Side-chain substitutions in a nanobody against bacterial ATP synthase subunit delta

The target, ATP synthase subunit delta: MKVSTTDYAKTLYEMTKGKSQGEIDGIVSDFAKFLLKKRQAGKIGKISEKFSQIWNAKNKTVDCEISSVQKLDDQVVEKIRKYVAEKYHAEKVNVENRIDGKLKGGIVIRVGNEMIDASVSGMIFRLKKSLTN

The starting nanobody (VHH): EVQLLESGGGEVQPGGSLRLSCAASGFTVRNYVMSWYRQAPGKQREWVSTIFPDDMEMYAESVKGRFTISRDNAKNTLYLQMSSLRAEDTAVYYCAKIRTSRDDSPPNPFFYWGQGTLVTVKP

Modelled complex:
Amino acid sequence: MKVSTTDYAKTLYEMTKGKSQGEIDGIVSDFAKFLLKKRQAGKIGKISEKFSQIWNAKNKTVDCEISSVQKLDDQVVEKIRKYVAEKYHAEKVNVENRIDGKLKGGIVIRVGNEMIDASVSGMIFRLKKSLTN
Amino acid sequence: EVQLLESGGGEVQPGGSLRLSCAASGFTVRNYVMSWYRQAPGKQREWVSTIFPDDMEMYAESVKGRFTISRDNAKNTLYLQMSSLRAEDTAVYYCAKIRTSRDDSPPNPFFYWGQGTLVTVKP
């Protein structure tokens, strides 16, 4: 029976939980050698991605991707970080800003499988709601 | 129903040996990622060893060369052969079976766990 990339990632997480960085490096190295020996090196990227997702969930950390037409000011990024931290009850938010020229304006915030539309239309709706409260 | 029953723990002198067993029911041990973990008093549970369906074995650095993981497919049983035991190996040892995506809605926990078996290495 084949081990799924998710099952590999779960296993790797449990093996590394509570270990020092040196111990983790050794475990990851041995794991990578195992995949190479079985000619499954192509799975390493997907396993690593799922491992990061598991780690973030267990450590109350959220990965946040911000798409915008232009580079965002640091103050705007920090406001988004605080918003995401509060919304998802996260202790830490890892932010990556991507430039997407196809956007009509505003920003799109992606957290896991959720998307927060802070485009012009979305901002107008939320602004109206906050003014009536 | 997945069941894991550990046995073989006990008291042993430093340098001694023990073999732990994990009798499994409700699944075929050969087909799944199987592991041993241990938890010393006042410490977090830590990984000891893992065996994969294609017989790859991995060991924590602290036990490499001293512990051997294996299974007997006819008896559907996982083993941990421990030798050259030290005081720091004193812990409750747990058998663990991976929970697959087929077994789970959002998984918490990632493994099915046995009740544990106590190993005491006298100082």
């Amino acid at each position: 029976m084949k081990v799924s990339t998710t099952d590999y990632a779960k296993t790797l997480y449990e093996m590394t939980k509570g270990k020092s960085q040196g111990e983790i490096d050794g475990i990851v190295s041995d794991f990578a050698k195992f995949l190479l020996k079985k000619r499954q090196a192509g799975k390493i990227g997907k396993i690593s991605e799922k491992f990061s997702q598991i780690w973030n969930a267990k450590n109350k950390t959220v990965d946040c991707e911000i798409s915008s037409v232009q580079k965002l000011d640091d103050q705007v990024v920090e406001k988004i970080r605080k918003y995401v931290a509060e919304k998802y009850h996260a202790e830490k938010v890892n932010v990556e800003n991507r430039i997407d020229g196809k956007l009509k304006g505003g920003i799109v915030i992606r957290v896991g499988n959720e998307m927060i539309d802070a485009s012009v239309s979305g901002m107008i709706f939320r602004l109206k709601k906050s003014l009536t409260n | 129903e997945v069941q894991l029953l550990e046995s073989g723990g006990g008291e042993v002198q430093p340098g001694g040996s023990l073999r732990l067993s994990c009798a499994a029911s409700g699944f075929t041990v050969r087909n799944y990622v199987m592991s041993w973990y241990r938890q010393a008093p006042g410490k977090q549970r830590e990984w000891v060893s893992t065996i994969f369906p294609d017989d790859m074995e991995m060991y924590a650095e602290s036990v490499k060369g001293r512990f051997t993981i294996s299974r007997d497919n006819a008896k559907n049983t996982l083993y941990l052969q421990m030798s050259s035991l030290r005081a720091e190996d004193t812990a409750v040892y747990y058998c663990a079976k991976i929970r697959t995506s087929r077994d789970d809605s959002p998984p918490n926990p990632f493994f099915y766990w046995g009740q544990g078996t106590l190993v005491t290495v006298k100082p």

The site was mostly helical. On the target it took in the N-terminal loop from Met1 to Ser4, the stretch from Asp7 to Lys19, a patch around Phe31, Phe34 and Lys38, and another from Ile54 to Lys58. Residues are numbered sequentially along each chain, with no antibody numbering scheme. All structures and outcomes here were computed, and none was tested experimentally.

Each candidate was made from, and compared with, the best design so far, called the reference. Substitutions are always in the nanobody.

1. Asp54Gly in CDR2 and Asp104Gln in CDR3 together lowered predicted affinity. Asp54 had rested against target Phe34 and formed a salt bridge with target Lys38, while Asp104 had paired with target Lys10. The glycine only grazed Lys38, and the glutamine found no lasting partner. Removing negative charges opposite lysines was the likely cost, though the share of each substitution could not be separated. The starting design remained the reference.

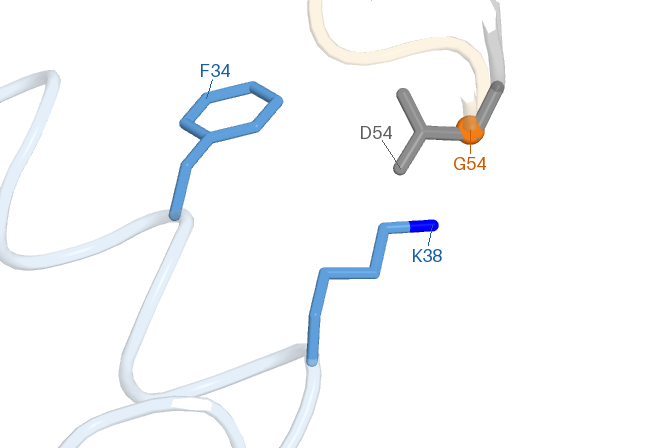
Asp54Gly beside target Phe34 and Lys38, with the old side chain in gray, the new one in orange and target residues in blue. Each close-up shows one of several predicted models, with close polar atoms joined by dashes; only those that persist from model to model count as bonds in the text.

2. Ile98Leu and Pro107Ala, both in CDR3, were predicted to boost binding, and this candidate became the reference. Ile98 had touched target Asp7 and Lys10, whereas leucine kept only Asp7. Position 107 had no persistent contact before or after. Elsewhere, nanobody Thr50 and Phe52 gained contact with target Met15, and nanobody Pro106 with target Ala57, while nanobody Asn31 left target Met1. Moving a side-chain branch and removing a proline may have let the loop settle differently, but neither substitution could be credited alone.

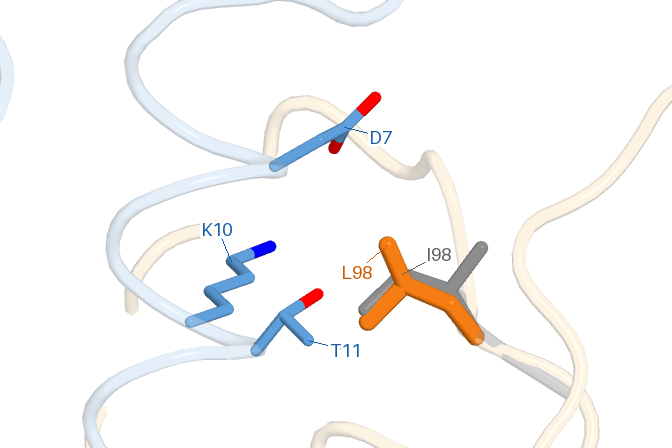
Ile98Leu with target Asp7, Lys10 and Thr11.

3. Asn108Pro in CDR3 was predicted to destabilize the complex and was dropped. The asparagine had only brushed target Lys58, and proline made no steady contact. The recently gained packing against target Met15 and Ala57 disappeared, although nanobody Tyr37 picked up a hydrogen bond to the backbone of target Glu14. Proline restricts the backbone and lacks an amide hydrogen, so a change in loop shape was a plausible cause.

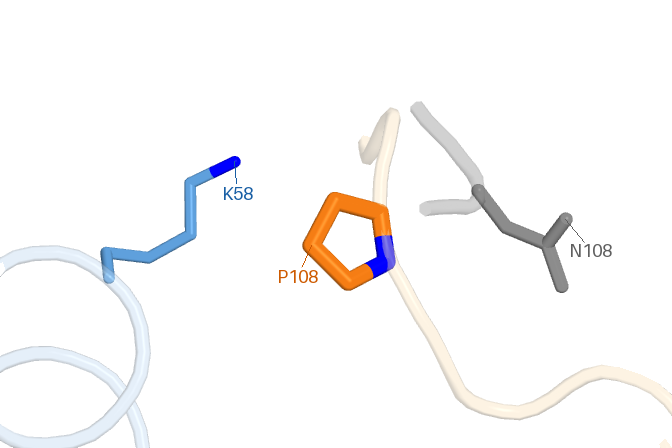
Asn108Pro near target Lys58.

4. With Leu98Met, predicted affinity was lower, so leucine stayed. The leucine had lain against target Asp7, while methionine lay against target Lys10 and Thr11 instead. A longer, more flexible side chain may have cost more to hold in place, but the contacts alone did not explain the result.

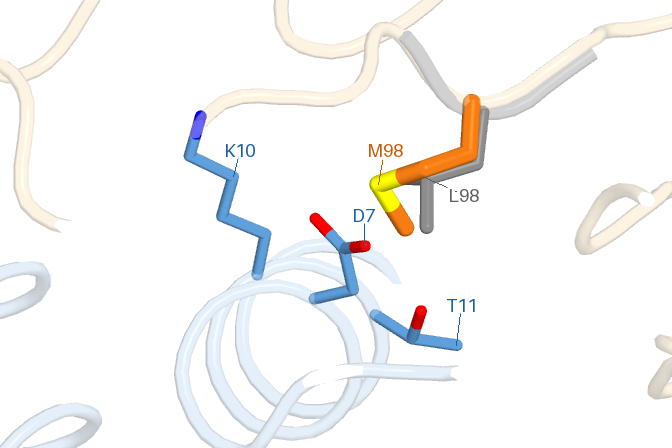
Leu98Met alongside target Asp7, Lys10 and Thr11.

5. The predicted effect of Val33Ala in CDR1 plus Phe110Thr in CDR3 was negative, and neither was kept. Val33 had packed against target Val3, whereas alanine just skimmed target Thr11. Phe110 had spread across target Lys10, Tyr13, Glu14, Ile54 and Lys58. Threonine reached only Lys10 and Glu14, hydrogen bonding to the latter. The nanobody framework also lost its Tyr37 packing and Glu46 salt bridge. New contacts with target Met1 and Tyr8 apparently did not make up for shrinking both hydrophobic side chains.

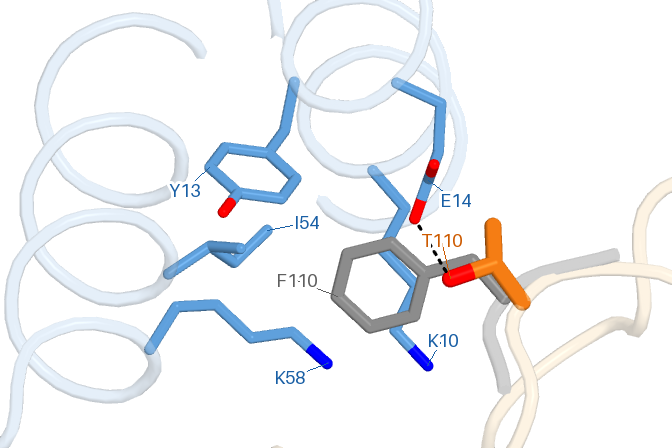
Phe110Thr among target Lys10, Tyr13, Glu14, Ile54 and Lys58.

6. Thr100Asn in CDR3 left predicted affinity about the same, and the reference stood. Threonine had made only glancing contact with target Asp7, and asparagine had no regular partner. That was consistent with exchanging small polar residues at the edge of the interface.

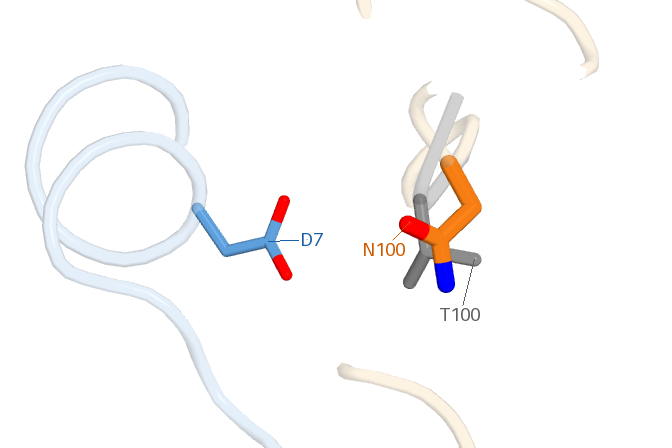
Thr100Asn near target Asp7.

7. Pro53Tyr and Met56Ser, both in CDR2, were predicted to stabilize the complex and were carried forward. Proline had touched only target Val3. Tyrosine lay along target Met1, Lys2, Val3 and Asp7, and hydrogen bonded to Asp7 and the backbone of target Ser4. Ser56 retained methionine's contact with target Phe34 and added target Lys38. Nanobody Phe52 and Asp54 replaced Val33 against target Val3, while framework contacts with target Lys19 and Ile27 were lost. A large ring with a polar tip seemed well suited to the target's N-terminus, although the gain belonged to the pair.

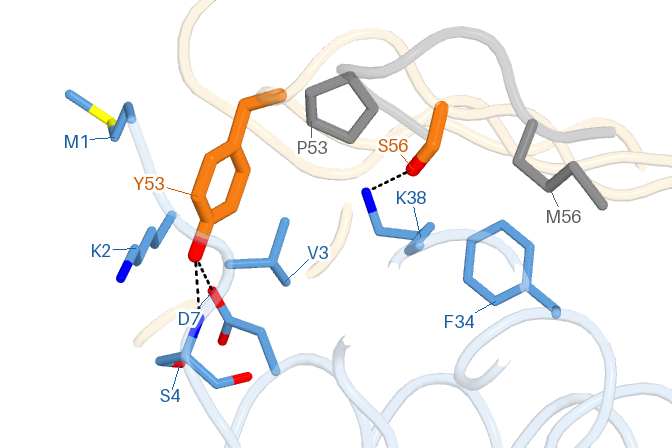
Pro53Tyr and Met56Ser with target Met1 to Ser4, Asp7, Phe34 and Lys38.

8. Combining Asn108Phe with Phe110Leu was predicted to diminish binding, so the reference did not change. Position 108 kept a hydrogen bond to target Lys58 through its own backbone, which either residue could supply. Leu110 still met target Lys10, Tyr13, Glu14 and Lys58, but lost target Ile54 and a backbone hydrogen bond to Glu14. Other nanobody residues gained contacts with target Lys10 and Lys19. These mixed changes did not show which substitution was responsible.

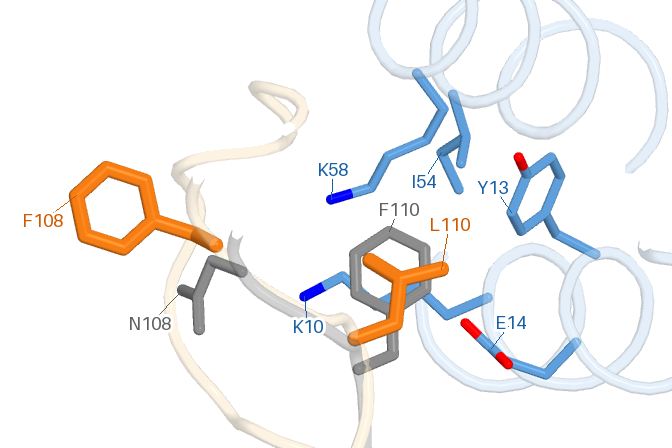
Phe110Leu and Asn108Phe with target Lys10, Tyr13, Glu14, Ile54 and Lys58.

9. Phe110Leu on its own gave higher predicted affinity and became the reference. Leucine held on to target Lys10, Tyr13 and Lys58 while giving up Glu14 and Ile54. Meanwhile, target Lys10 gained packing from nanobody Leu98 and a salt bridge from nanobody Asp104, and nanobody Tyr37 hydrogen bonded to the backbone of target Met15. A smaller but still hydrophobic residue may have let its neighbours fit better. Since candidate 8 differed from this one only by Asn108Phe, the phenylalanine at 108 accounted for that earlier loss.

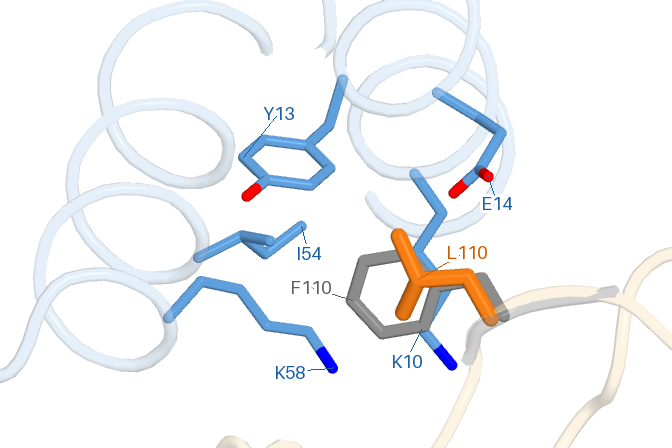
Phe110Leu among target Lys10, Tyr13, Glu14, Ile54 and Lys58.

10. Ser56Arg and Met58Leu in CDR2 had a strongly negative predicted effect and were discarded. Ser56 had contacted target Phe34 and hydrogen bonded to target Lys38, while Met58 had sat against target Phe31 and Phe34. The candidate could not be placed reliably on the target, so there were no new contacts to interpret. Arginine may have brought bulk and positive charge too near Lys38, or branched leucine may have fitted the aromatic patch less well than methionine.

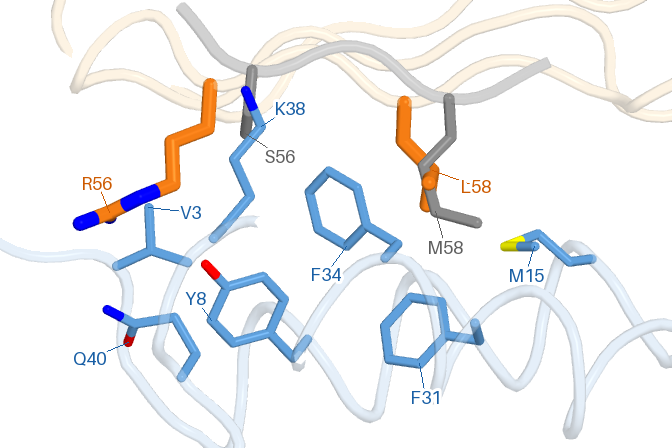
Met58Leu and Ser56Arg with target residues including Met15, Phe31, Phe34 and Lys38.

11. For Phe52Ala in CDR2 with Leu98Ile, predicted affinity was far lower, and the reference was retained. Phe52 had been nestled among target Val3, Tyr8, Thr11 and Phe34, and Leu98 had touched target Asp7 and Lys10. No trustworthy binding arrangement emerged. Because isoleucine at 98 had been compatible with an interface in the starting design, losing the ring from a largely hydrophobic patch was the likelier cause, though it was not tested alone.

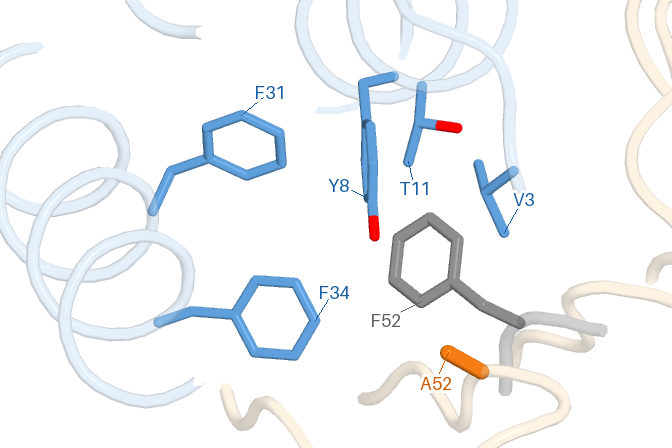
Phe52Ala with target Val3, Tyr8, Thr11, Phe31 and Phe34.

12. Glu57Lys in CDR2 and Ser105Asn in CDR3 were predicted to make essentially no difference to binding and were not adopted. Position 57 only grazed target Phe34 with either charge. The backbone hydrogen bond from position 105 to target Lys58 was lost, but nanobody Ala107 supplied one instead, and the backbone of nanobody Arg99 bonded to target Lys10. The loop seemed able to trade such contacts at little cost.

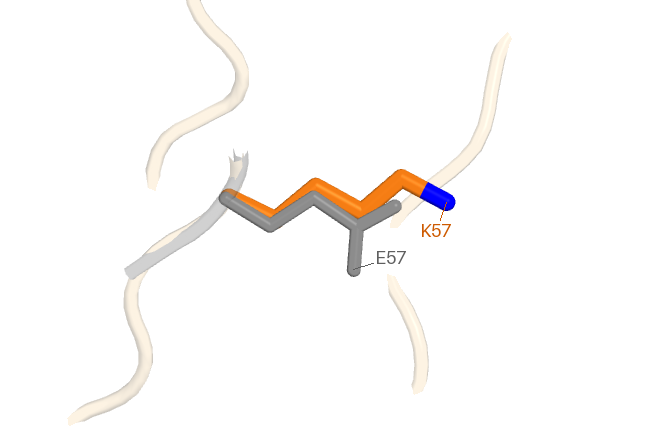
Glu57Lys, with no target residue close enough to be drawn.

13. Asp54Gln was predicted to destabilize the complex, so aspartate stayed. It had touched target Val3 and formed a salt bridge with target Lys38, and neutral glutamine maintained neither contact. Next door, nanobody Tyr53 lost its hydrogen bonds to target Ser4 and Asp7. In line with candidate 1, this suggested that the short acidic side chain mattered for pairing with the lysine, and here perhaps also for positioning CDR2.

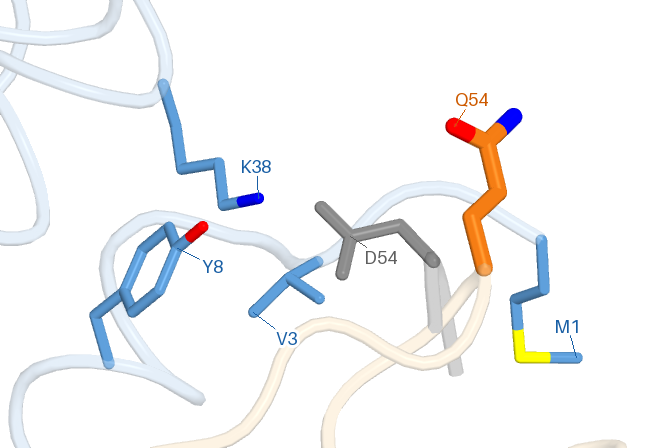
Asp54Gln with target Met1, Val3, Tyr8 and Lys38.

14. Phe52Ile together with Tyr53Met was predicted to diminish binding greatly, and both were rejected. In the reference, these adjacent rings had covered the target from its N-terminal loop across to Tyr8, Thr11 and Phe34. The modelled placement of the candidate was too uncertain to assign contacts. Both replacements were hydrophobic, which suggested that ring shape, the tyrosine's hydrogen bonds or both mattered beyond simple greasiness.

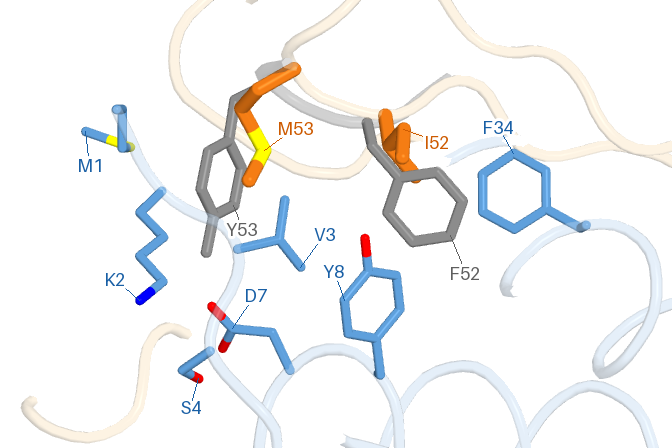
Tyr53Met and Phe52Ile with target Met1 to Ser4, Asp7, Tyr8 and Phe34.

15. Tyr53Phe and Leu110His gave much lower predicted affinity, leaving the reference in place. Phenylalanine still lay along target Met1, Lys2 and Val3 but, lacking the hydroxyl, made no hydrogen bonds to target Ser4 or Asp7. His110 kept target Lys10 and Tyr13, lost Lys58 and hydrogen bonded to Glu14, much as threonine had in candidate 5. New framework salt bridges to target Lys19 and Asp30 did not rescue the candidate. The missing hydroxyl and the more polar residue at 110 could each have contributed.

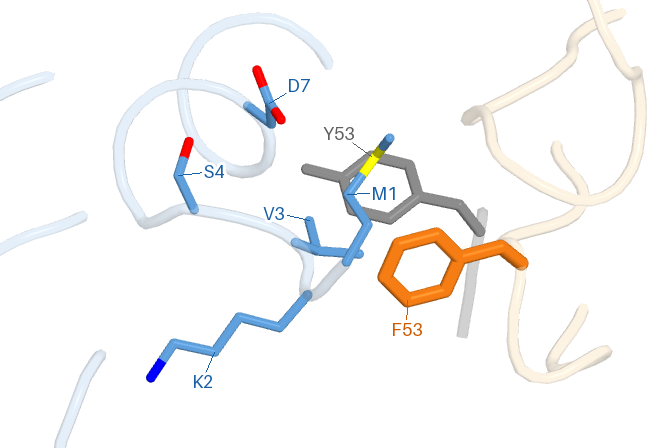
Tyr53Phe beside target Met1, Lys2, Val3, Ser4 and Asp7.

The best design overall was candidate 9, which carried Pro53Tyr, Met56Ser, Ile98Leu, Pro107Ala and Phe110Leu. Its predicted affinity was far higher than that of the start, and its interface was modelled with confidence.

Its sequence: EVQLLESGGGEVQPGGSLRLSCAASGFTVRNYVMSWYRQAPGKQREWVSTIFYDDSEMYAESVKGRFTISRDNAKNTLYLQMSSLRAEDTAVYYCAKLRTSRDDSPANPLFYWGQGTLVTVKP

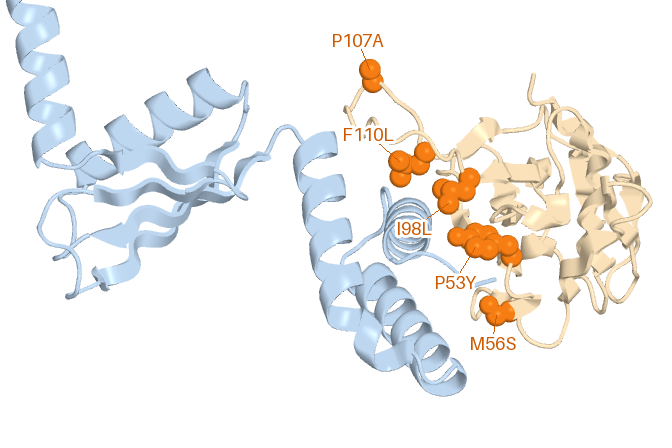
The whole final complex, with the target in pale blue, the nanobody in pale orange and the side chains that differ from the start as orange spheres.

For this target, the predictions favored a CDR2 with adjacent aromatic residues: Phe52 against target Val3, Tyr8, Thr11 and Phe34, and Tyr53 along the target's N-terminus, hydrogen bonding to Ser4 and Asp7. Beside them, the preferred nanobody residues were an acidic Asp54 and a small, polar Ser56 facing target Lys38, with a flexible Met58 over target Phe31 and Phe34.

In CDR3, they favored medium-sized hydrophobic side chains, with Leu98 against target Asp7 and Lys10, and Leu110 against target Lys10, Tyr13 and Lys58. Nanobody Asp104 complemented the charge of target Lys10, and the backbone around nanobody Asn108 engaged target Lys58. The nanobody's Tyr37, Trp47, Phe111 and Trp113 covered target Glu14 and Met15, but were never varied.

Nanobody positions 57, 100 and 105 tolerated the substitutions tried. The predictions argued most directly against glutamine at 54, methionine at 98, and proline or phenylalanine at 108. On the evidence of paired substitutions, they also disfavored losing the ring at 52 or the hydroxyl at 53, combining arginine at 56 with leucine at 58, and putting a polar residue at 110, even one that gained a hydrogen bond.